# Nanobody variants against prephenate dehydratase

The target was prephenate dehydratase from Actinomycetes: MPDATGRSTAGSGTTALPHVTTIHTLGPTGTNLEKAAHRWFADRQRPGRVILHAEVEDGLDAMTFDGTEAILACAVYPRLHDLVFGNLHRLTMADSFILDTYDMVLAARPGQESVSTIVTHPAPSCLVTNRGAISYASSNSVAAAVCAAGDYDACVTTDRAARAEGLRTLENFGPVPMVFTLHVGKAGATC

The starting nanobody, numbered sequentially along its chain: QVQLQESGGGLVQAGGSLRLSCAASGFIFSSFEMGWYRQAPGKEREFVAAISSFGTTNYADSVKGRFTISRDNAKNTVYLQMNSLKPEDTAVYYCAALVADEFGSFEYWGQGTQVTVSS

Predicted structure:
């Protein structure tokens, strides 16, 4: 049976992009890394699994080194250099791509009239440096949740997280274009 | 502004115990991973222990079984109980507040507290 691409049964002299069927990346669910992993499969019209881990090292421990599994990271992952240089014997960076993150927003509870206090993850905090007193949250979803609970006048978070908490958008800063990197496990490598 | 203040360091005999404390402010303490690192003179800073927001702990092999990290979210304080101390444990101990997600990692550091273990 011919496949949908018309070239999927091509002879041995042509190497397609890596035959990755499983991508390991950082969780929890709802992150830009998860979005990027699913987008990689969708852009290639390819079924695959995305497995989320607390740390990249957990993904390395869980993966099978047979050329079908990969780690997805991004340009701002702080240990990207360790991932690359510490694993030259068992990983190769086989793809990179730019994808927009979820929109970053300044959000507040409906009816909030003034903003004196702002909770934000540290990374996007520069979006609001002179807009109020800053406190830090460990994630965009936590920032949205504590703002919704009334602990802060406003938050910096994603539009997805703000909507989930019933917050209204005061300002939309738009998406952040981000480089994502795919690191494929080498067949025959050992842990 | 993020502030981490260590206390509880000092001079102790080998085999003895110390308890370090780190008081934190400027962030939602219960949602951050907290950690202890140490640096001996002339050496690189090394990991000692970490405790996640869920209470999950990790330890360097050199301190496993001797050191215990804990947190009190009501007091915004992380602790390091150090038992069976050895001269090799002599270092400046730093408290750290850690977060990592797809936007990056942030490390906030205290000023450090000296621990000296005499033979």
């Amino acid at each position: 049976m011919p496949d949908a691409t018309g070239r999927s049964t091509a002879g041995s002299g042509t190497t397609a992009l890596p035959h990755v069927t499983t991508i390991h990346t950082l969780g929890p669910t709802g992150t830009n890394l998860e979005k990027a992993a699913h987008r990689w499969f969708a852009d290639r019209q390819r079924p695959g699994r995305v497995i989320l881990h607390a740390e990249v090292e957990d993904g390395l421990d869980a993966m099978t080194f047979d050329g079908t599994e990969a780690i997805l990271a991004c340009a701002v992952y702080p240990r990207l250099h360790d991932l690359v240089f510490g694993n030259l014997h068992r990983l190769t960076m086989a793809d990179s791509f730019i994808l927009d993150t979820y929109d970053m927003v300044l959000a507040a509870r409906p009816g909030q009239e003034s903003v004196s206090t702002i909770v934000t993850h540290p990374a996007p905090s520069c979006l609001v440096t002179n807009r109020g007193a800053i406190s830090y949250a460990s994630s965009n979803s936590v920032a949205a949740a504590v703002c919704a609970a009334g602990d802060y006048d406003a938050c910096v978070t994603t539009d997805r997280a703000a909507r989930a908490e019933g917050l209204r958008t005061l300002e939309n800063f738009g998406p952040v274009p981000m480089v994502f990197t795919l690191h494929v496990g080498k067949a025959g490598a050992t842990c | 502004q993020v502030q981490l203040q260590e206390s509880g360091g000092g001079l102790v005999q080998a085999g003895g115990s110390l308890r370090l404390s780190c008081a934190a402010s400027g962030f939602i303490f219960s949602s951050f991973e907290m950690g202890w690192y140490r640096q001996a003179p002339g050496k690189e800073r090394e990991f000692v222990a970490a405790i996640s927001s869920f209470g999950t702990t990790n330890y360097a092999d050199s301190v496993k079984g001797r050191f215990t990290i804990s947190r009190d979210n009501a007091k915004n304080t992380v602790y390091l109980q150090m038992n069976s101390l050895k001269p090799e444990d002599t270092a400046v101990y730093y408290c750290a507040a850690l977060v990592a997600d797809e936007f990056g990692s942030f490390e906030y550091w205290g000023q450090g507290t000296q621990v000296t273990v005499s033979s």

Every structure and every effect on binding described here was computed rather than measured.

## Trial 1: Position 26

Changing G to A at position 26, in CDR1, was predicted to be damaging. The glycine had only grazed target S135 and Y136, yet with alanine the nanobody could not be placed reliably. Glycine may have mattered for its small size or backbone freedom. The starting design remained the parent.

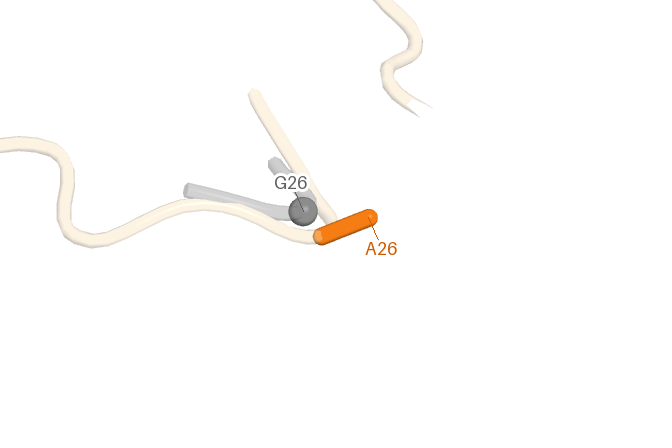
G to A at position 26, with no target residue near enough to draw; close-ups show old side chains in gray, new ones in orange and target residues in blue. The close-ups each come from a single predicted structure, whose polar contacts are dashed; the discussion ignores those that don't recur across predictions.

## Trial 2: Position 28

With I to L at position 28, computed binding went down. This CDR1 isoleucine had made a backbone-to-backbone hydrogen bond with target Y136 and rested against A137 and V146. Leucine gave no dependable model of the complex. The two are similar in size and hydrophobicity, so the position of the branch probably mattered.

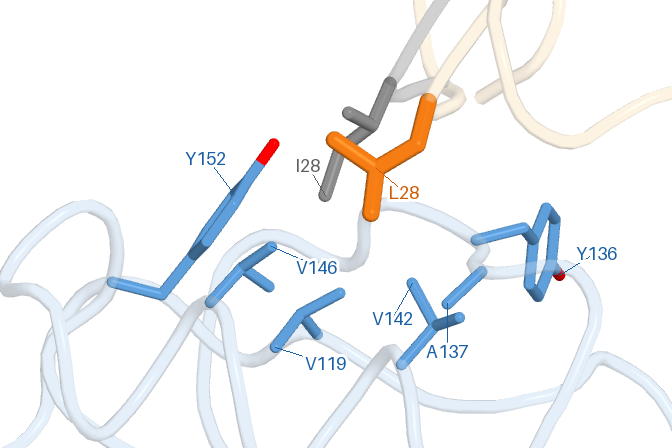
I to L at position 28, near target Y136, A137, V146 and Y152.

## Trial 3: Position 102

E to K at position 102, in CDR3, was expected to reduce affinity. The glutamate had lain against target T31, N32 and L33, hydrogen bonding to both the backbone and side chain of N32. The lysine variant's placement was uncertain, but reversing the charge plausibly spoiled a site suited to hydrogen-bond acceptors.

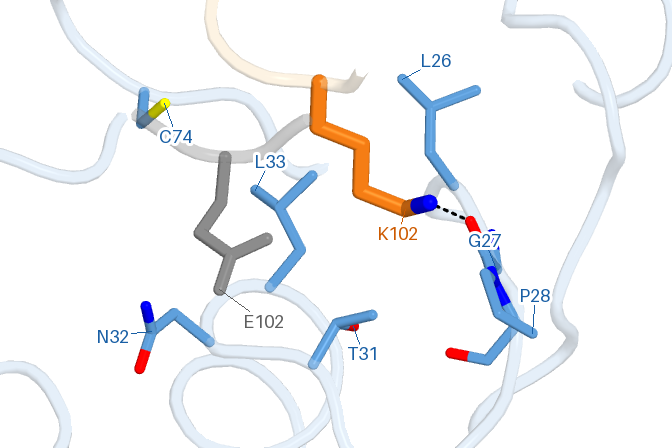
E to K at position 102, beside target T31, N32 and L33.

## Trial 4: Position 32

The variant with F to M at position 32 scored below the parent. The nanobody's CDR1 phenylalanine had covered target Y136, A137 and S138. No trustworthy arrangement emerged for methionine, so it is only an inference that a flat, rigid ring fitted this stretch better than a flexible chain.

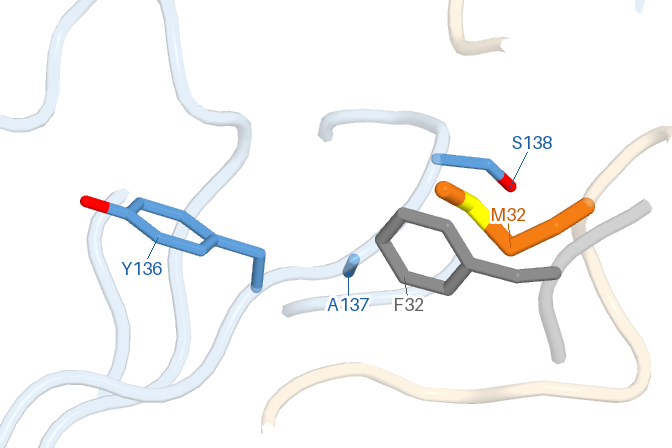
F to M at position 32, with target Y136, A137 and S138.

## Trial 5: Position 102

E to D at position 102 was predicted to be tolerated, scoring about level with the parent, which was retained. The shorter aspartate still touched target T31 and N32 and hydrogen bonded to N32. It lost L33 and the bond to the N32 backbone but gained a bond to N140, suggesting that a carboxylate could be accommodated in more than one way.

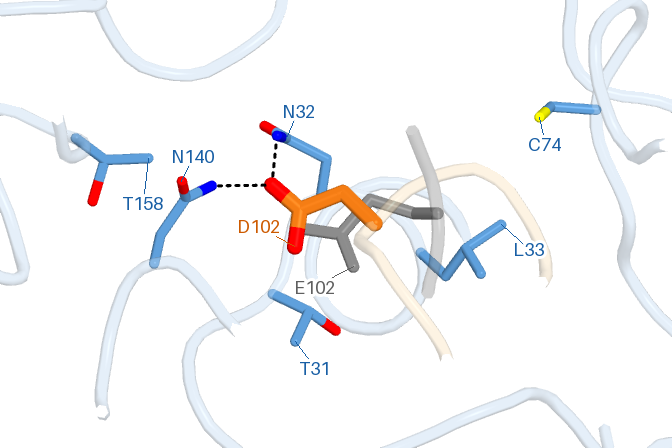
E to D at position 102, among target T31, N32, L33 and N140.

## Trial 6: Position 26

On changing G to Y at position 26, predicted affinity decreased. Glycine's light contact with target S135 and Y136 gave way to a complex too uncertain to interpret. Since alanine had also scored lower, the bulk of the ring was probably not the whole problem.

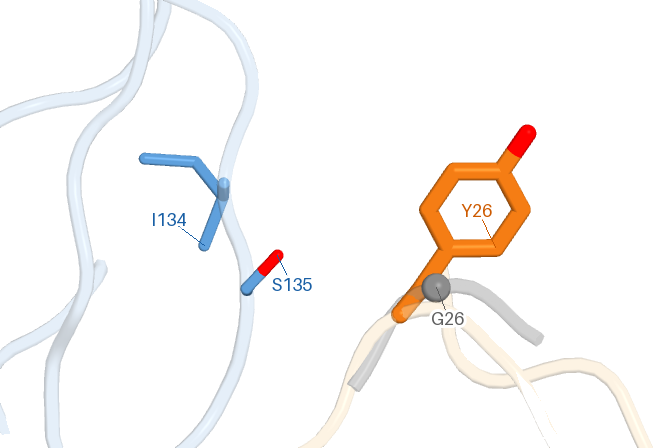
G to Y at position 26, next to target I134 and S135.

## Trial 7: Position 103

F to V at position 103, in CDR3, was predicted to be advantageous, and this variant became the parent. Phenylalanine had leaned on target M104, whereas valine met H121 and A123. The neighbouring nanobody E102 also gained a hydrogen bond to the backbone of target L33. The smaller side chain may have let this version of the loop settle more comfortably.

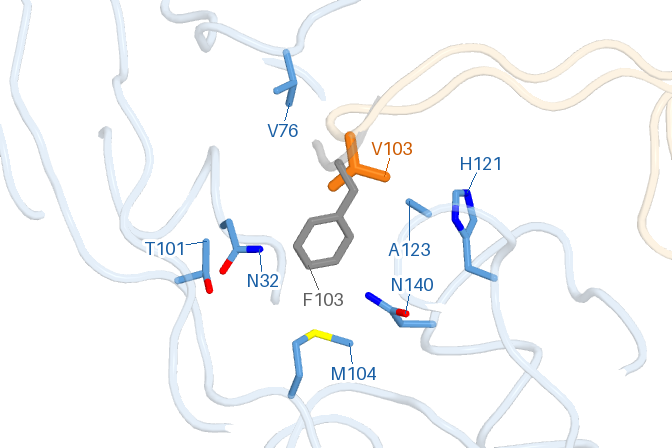
F to V at position 103, with target M104, H121 and A123.

## Trial 8: Position 28

With I to V at position 28, computed binding went up, and the mutation was carried forward. In the parent, isoleucine touched target V119, A137, V146 and Y152. Valine gave up only V119 and kept the backbone bond to Y136, while nanobody S31 gained a hydrogen bond to the backbone of target S138. Trimming one carbon while preserving the beta branch may have seated CDR1 better.

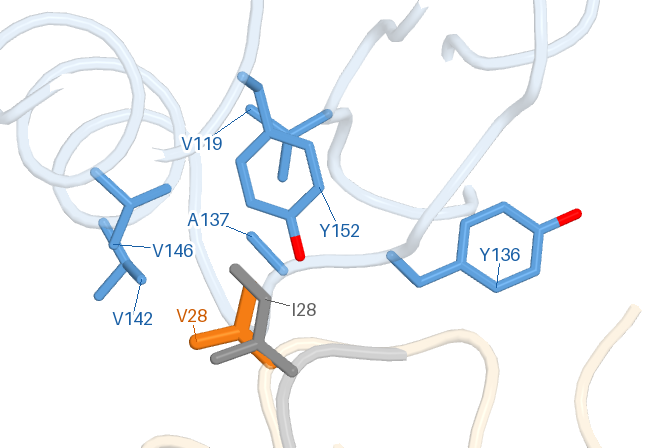
I to V at position 28, surrounded by target V119, Y136, A137, V146 and Y152.

## Trial 9: Position 102

E to T at position 102 scored below the parent. In this parent's model the glutamate simply rested on target L33, and threonine did the same, so the contacts did not explain the difference. Loss of the negative charge was one possible cause.

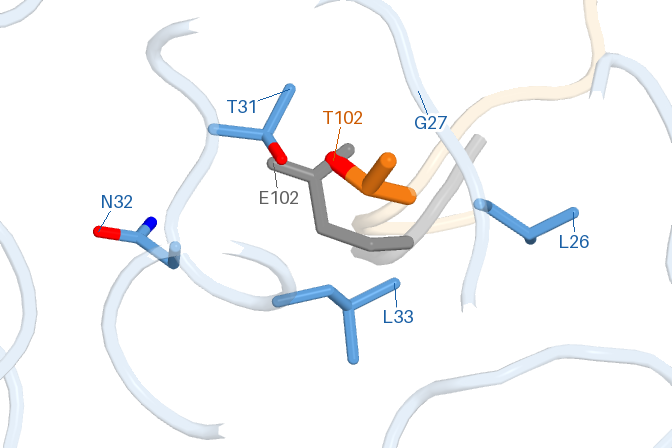
E to T at position 102, near target T31, N32 and L33.

## Trial 10: Positions 26 and 106

Combining G to L at position 26 with F to M at position 106 was predicted to be severely damaging. In the parent, nanobody G26 formed a backbone-to-backbone hydrogen bond with target Y136, and F106 in CDR3 lay across target H121, P122 and A123. The double mutant could not be positioned with confidence. Position 26 had already proved sensitive, but losing the ring at 106 may also have contributed.

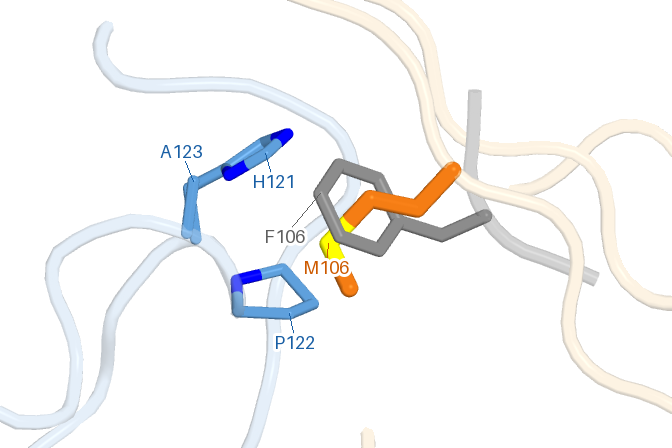
F to M at position 106, beside target H121, P122 and A123.

## Trial 11: Positions 26 and 104

When G to N at position 26 was paired with G to W at position 104, predicted affinity decreased sharply. The first glycine had bonded to the backbone of target Y136, and the second, in CDR3, had brushed V76 and P78. No reliable complex was obtained. Either replacement could have crowded or strained its loop, and their effects could not be separated.

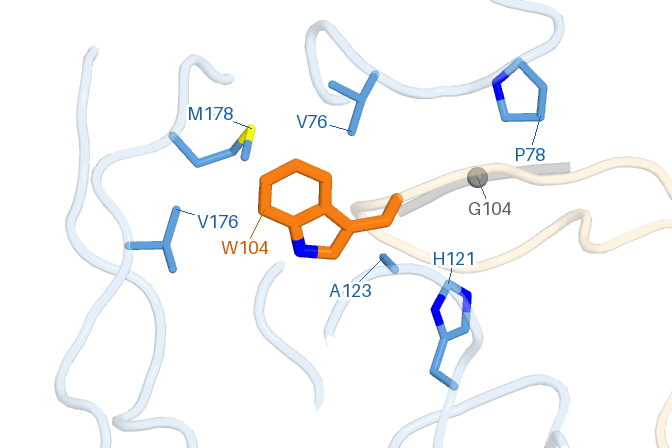
G to W at position 104, with target V76, P78, H121 and M178.

## Trial 12: Positions 101 and 103

D to G at position 101 together with V to F at position 103 was expected to enhance affinity, and both mutations passed into the parent. Aspartate had touched and hydrogen bonded to target H121, while glycine only skimmed target L26, P78 and H121. At 103, valine's contact with target A123 was replaced by a ring nestled among target N32, C74, V76, T101 and M178. Nanobody E102 also gained a hydrogen bond to target N32.

Phenylalanine thus sat differently than in the starting design, where it had met target M104. Glycine may have freed CDR3 to deliver the ring into this largely nonpolar pocket, although the gain can be assigned only to the pair.

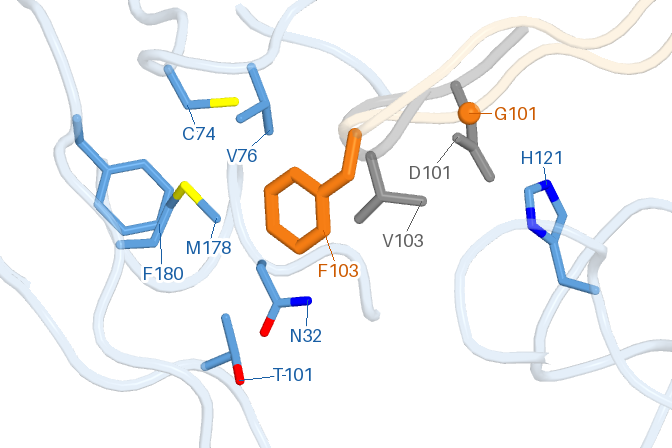
D to G at position 101 and V to F at position 103, with target N32, C74, V76, T101, H121 and M178.

## Trial 13: Position 103

After F to W at position 103, computed binding went down. Tryptophan kept target T101 and M178 and reached A123, but lost N32, C74 and V76. Next door, nanobody E102 lost its packing against target T31 and N32 and its bond to the N32 backbone. The indole was apparently too large to sit as the phenyl ring had.

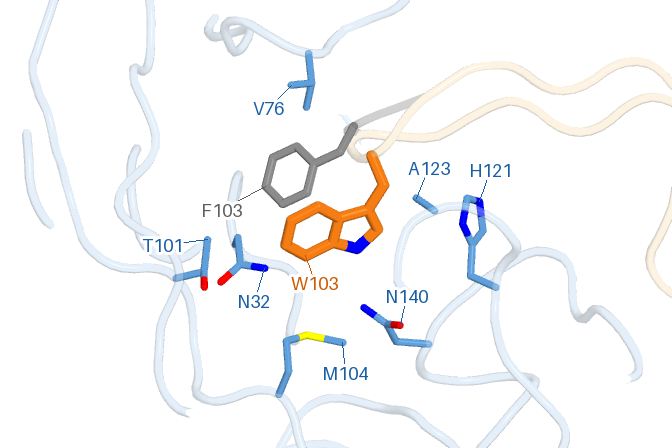
F to W at position 103, near target N32, V76, T101 and A123.

## Trial 14: Position 26

G to M at position 26 scored far below the parent. The backbone bond to target Y136 survived, and nanobody F103 even added a contact with target F180, so the contacts did not account for the drop. Taken with the other replacements here, the result suggested a backbone shape that glycine adopts most easily.

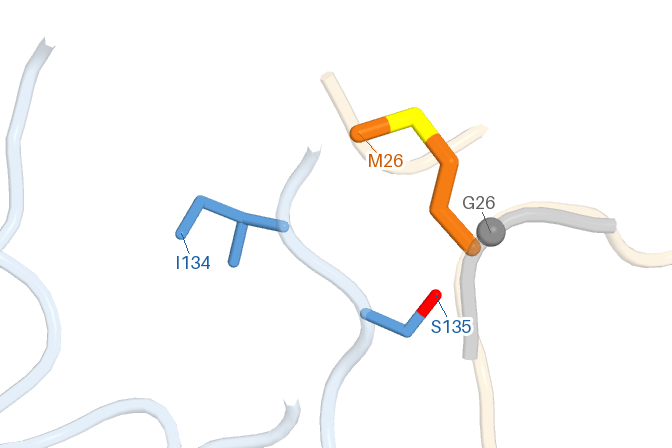
G to M at position 26, alongside target I134 and S135.

## Trial 15: Position 102

E to Q at position 102 was expected to reduce affinity greatly. Glutamate had hydrogen bonded to the side chain of target N32 and the backbones of N32 and L33. Glutamine still touched target T31 and L33, but bonded instead to T31 and the backbones of L26 and G27, also leaning on L26.

Target N32 and L33 lie at the start of a helix, where exposed backbone NH groups often favor a negative charge. That preference would explain why aspartate was tolerated while lysine, threonine and glutamine were not.

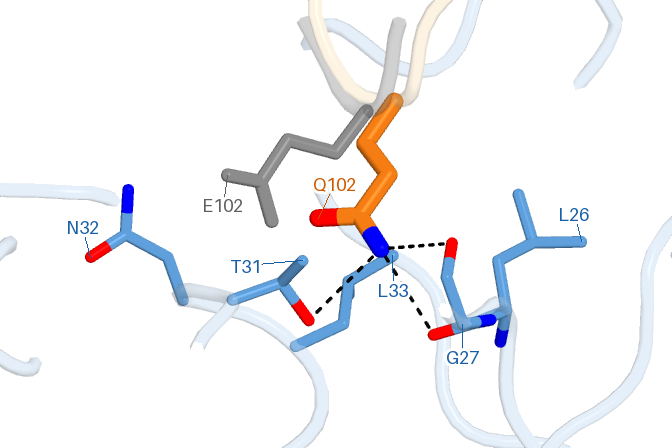
E to Q at position 102, among target L26, G27, T31, N32 and L33.

## Trial 16: Position 28

With V to N at position 28, predicted affinity decreased steeply. Asparagine preserved the backbone bond to target Y136 but none of valine's packing against A137, V146 and Y152. Nanobody S31 also lost a hydrogen bond to target S138. A polar amide was presumably a poor match for this hydrophobic patch.

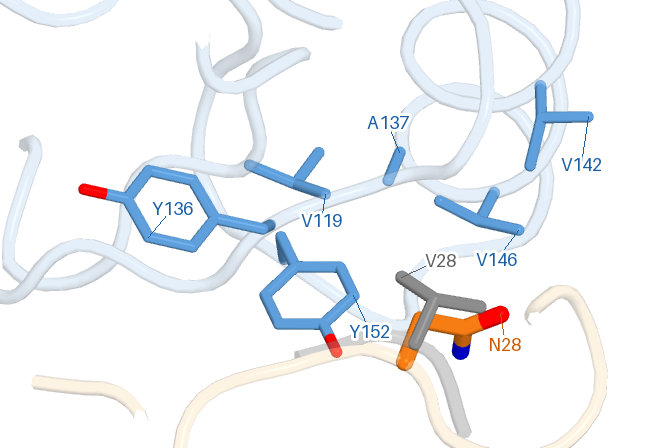
V to N at position 28, with target Y136, A137, V146 and Y152.

## Trial 17: Position 101

G to T at position 101 was predicted to be strongly damaging. Threonine touched and hydrogen bonded to target H121, which glycine had scarcely reached, but nanobody V99 lost contact with target P122. Aspartate had engaged H121 in the same way, and that bond seemed to be worth less than the room or flexibility that glycine gave the loop.

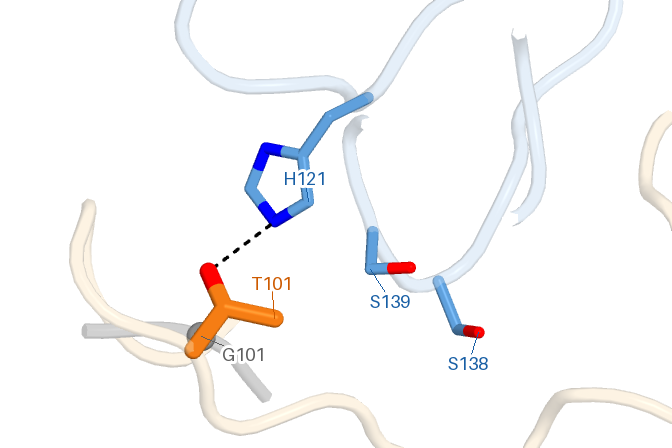
G to T at position 101, near target H121, S138 and S139.

## Trial 18: Position 104

The variant carrying G to T at position 104 scored below the parent, which was kept. Glycine had made only glancing contact with target V76 and P78. Threonine pressed against P78, while nanobody S105 lost its own contact with that proline. The added side chain appeared to trade one contact for another, perhaps at a cost in loop geometry.

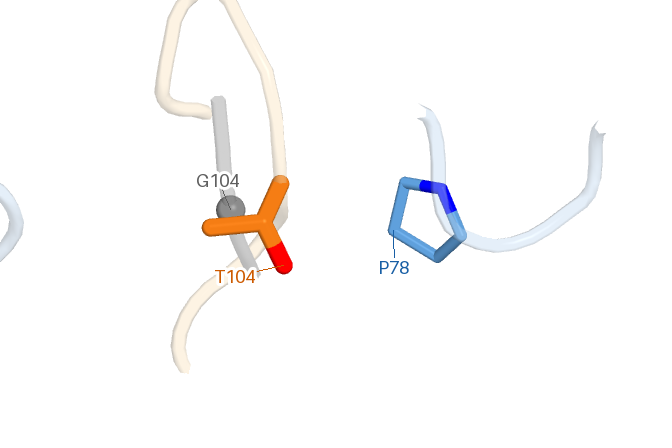
G to T at position 104, beside target P78.

## What this target wants from a binder

The best design overall was the variant from trial 12: QVQLQESGGGLVQAGGSLRLSCAASGFVFSSFEMGWYRQAPGKEREFVAAISSFGTTNYADSVKGRFTISRDNAKNTVYLQMNSLKPEDTAVYYCAALVAGEFGSFEYWGQGTQVTVSS

It differed from the start by I to V at position 28 and D to G at position 101, with position 103 back at phenylalanine. Its computed binding was far better than that of the starting design, and its interface was modelled with moderate confidence.

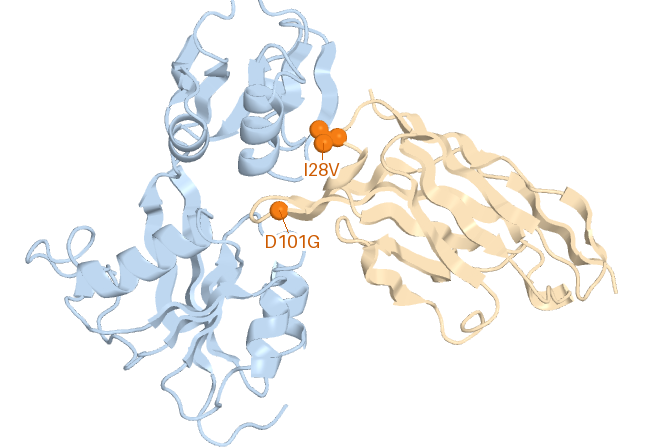
The whole final complex, with the target in pale blue, the nanobody in pale orange and the side chains that differ from the start as orange spheres.

In CDR1, the predictions favor backbone pairing of nanobody positions 26 and 28 with the target strand at Y136. Position 26 did best as glycine, and position 28 as a small, beta-branched hydrophobic residue facing target A137, V146 and Y152. At position 32, phenylalanine was preferred to methionine over target Y136 to S138. Nanobody V2, F27 and Y108 also touched target Y136, and S31 bonded to target S138, though none of these was varied.

In CDR3, the predictions favor a carboxylate at 102 near the start of the target helix, and glycine at 101 paired with phenylalanine at 103, whose ring reached target C74, V76 and M178. Glycine was also preferred at 104. Nanobody F106 covered target H121 to A123, but was never changed alone.

The models argue against adding side chains at these three glycines, against leucine or asparagine at 28, against a neutral or positive residue at 102, and against enlarging 103 to tryptophan.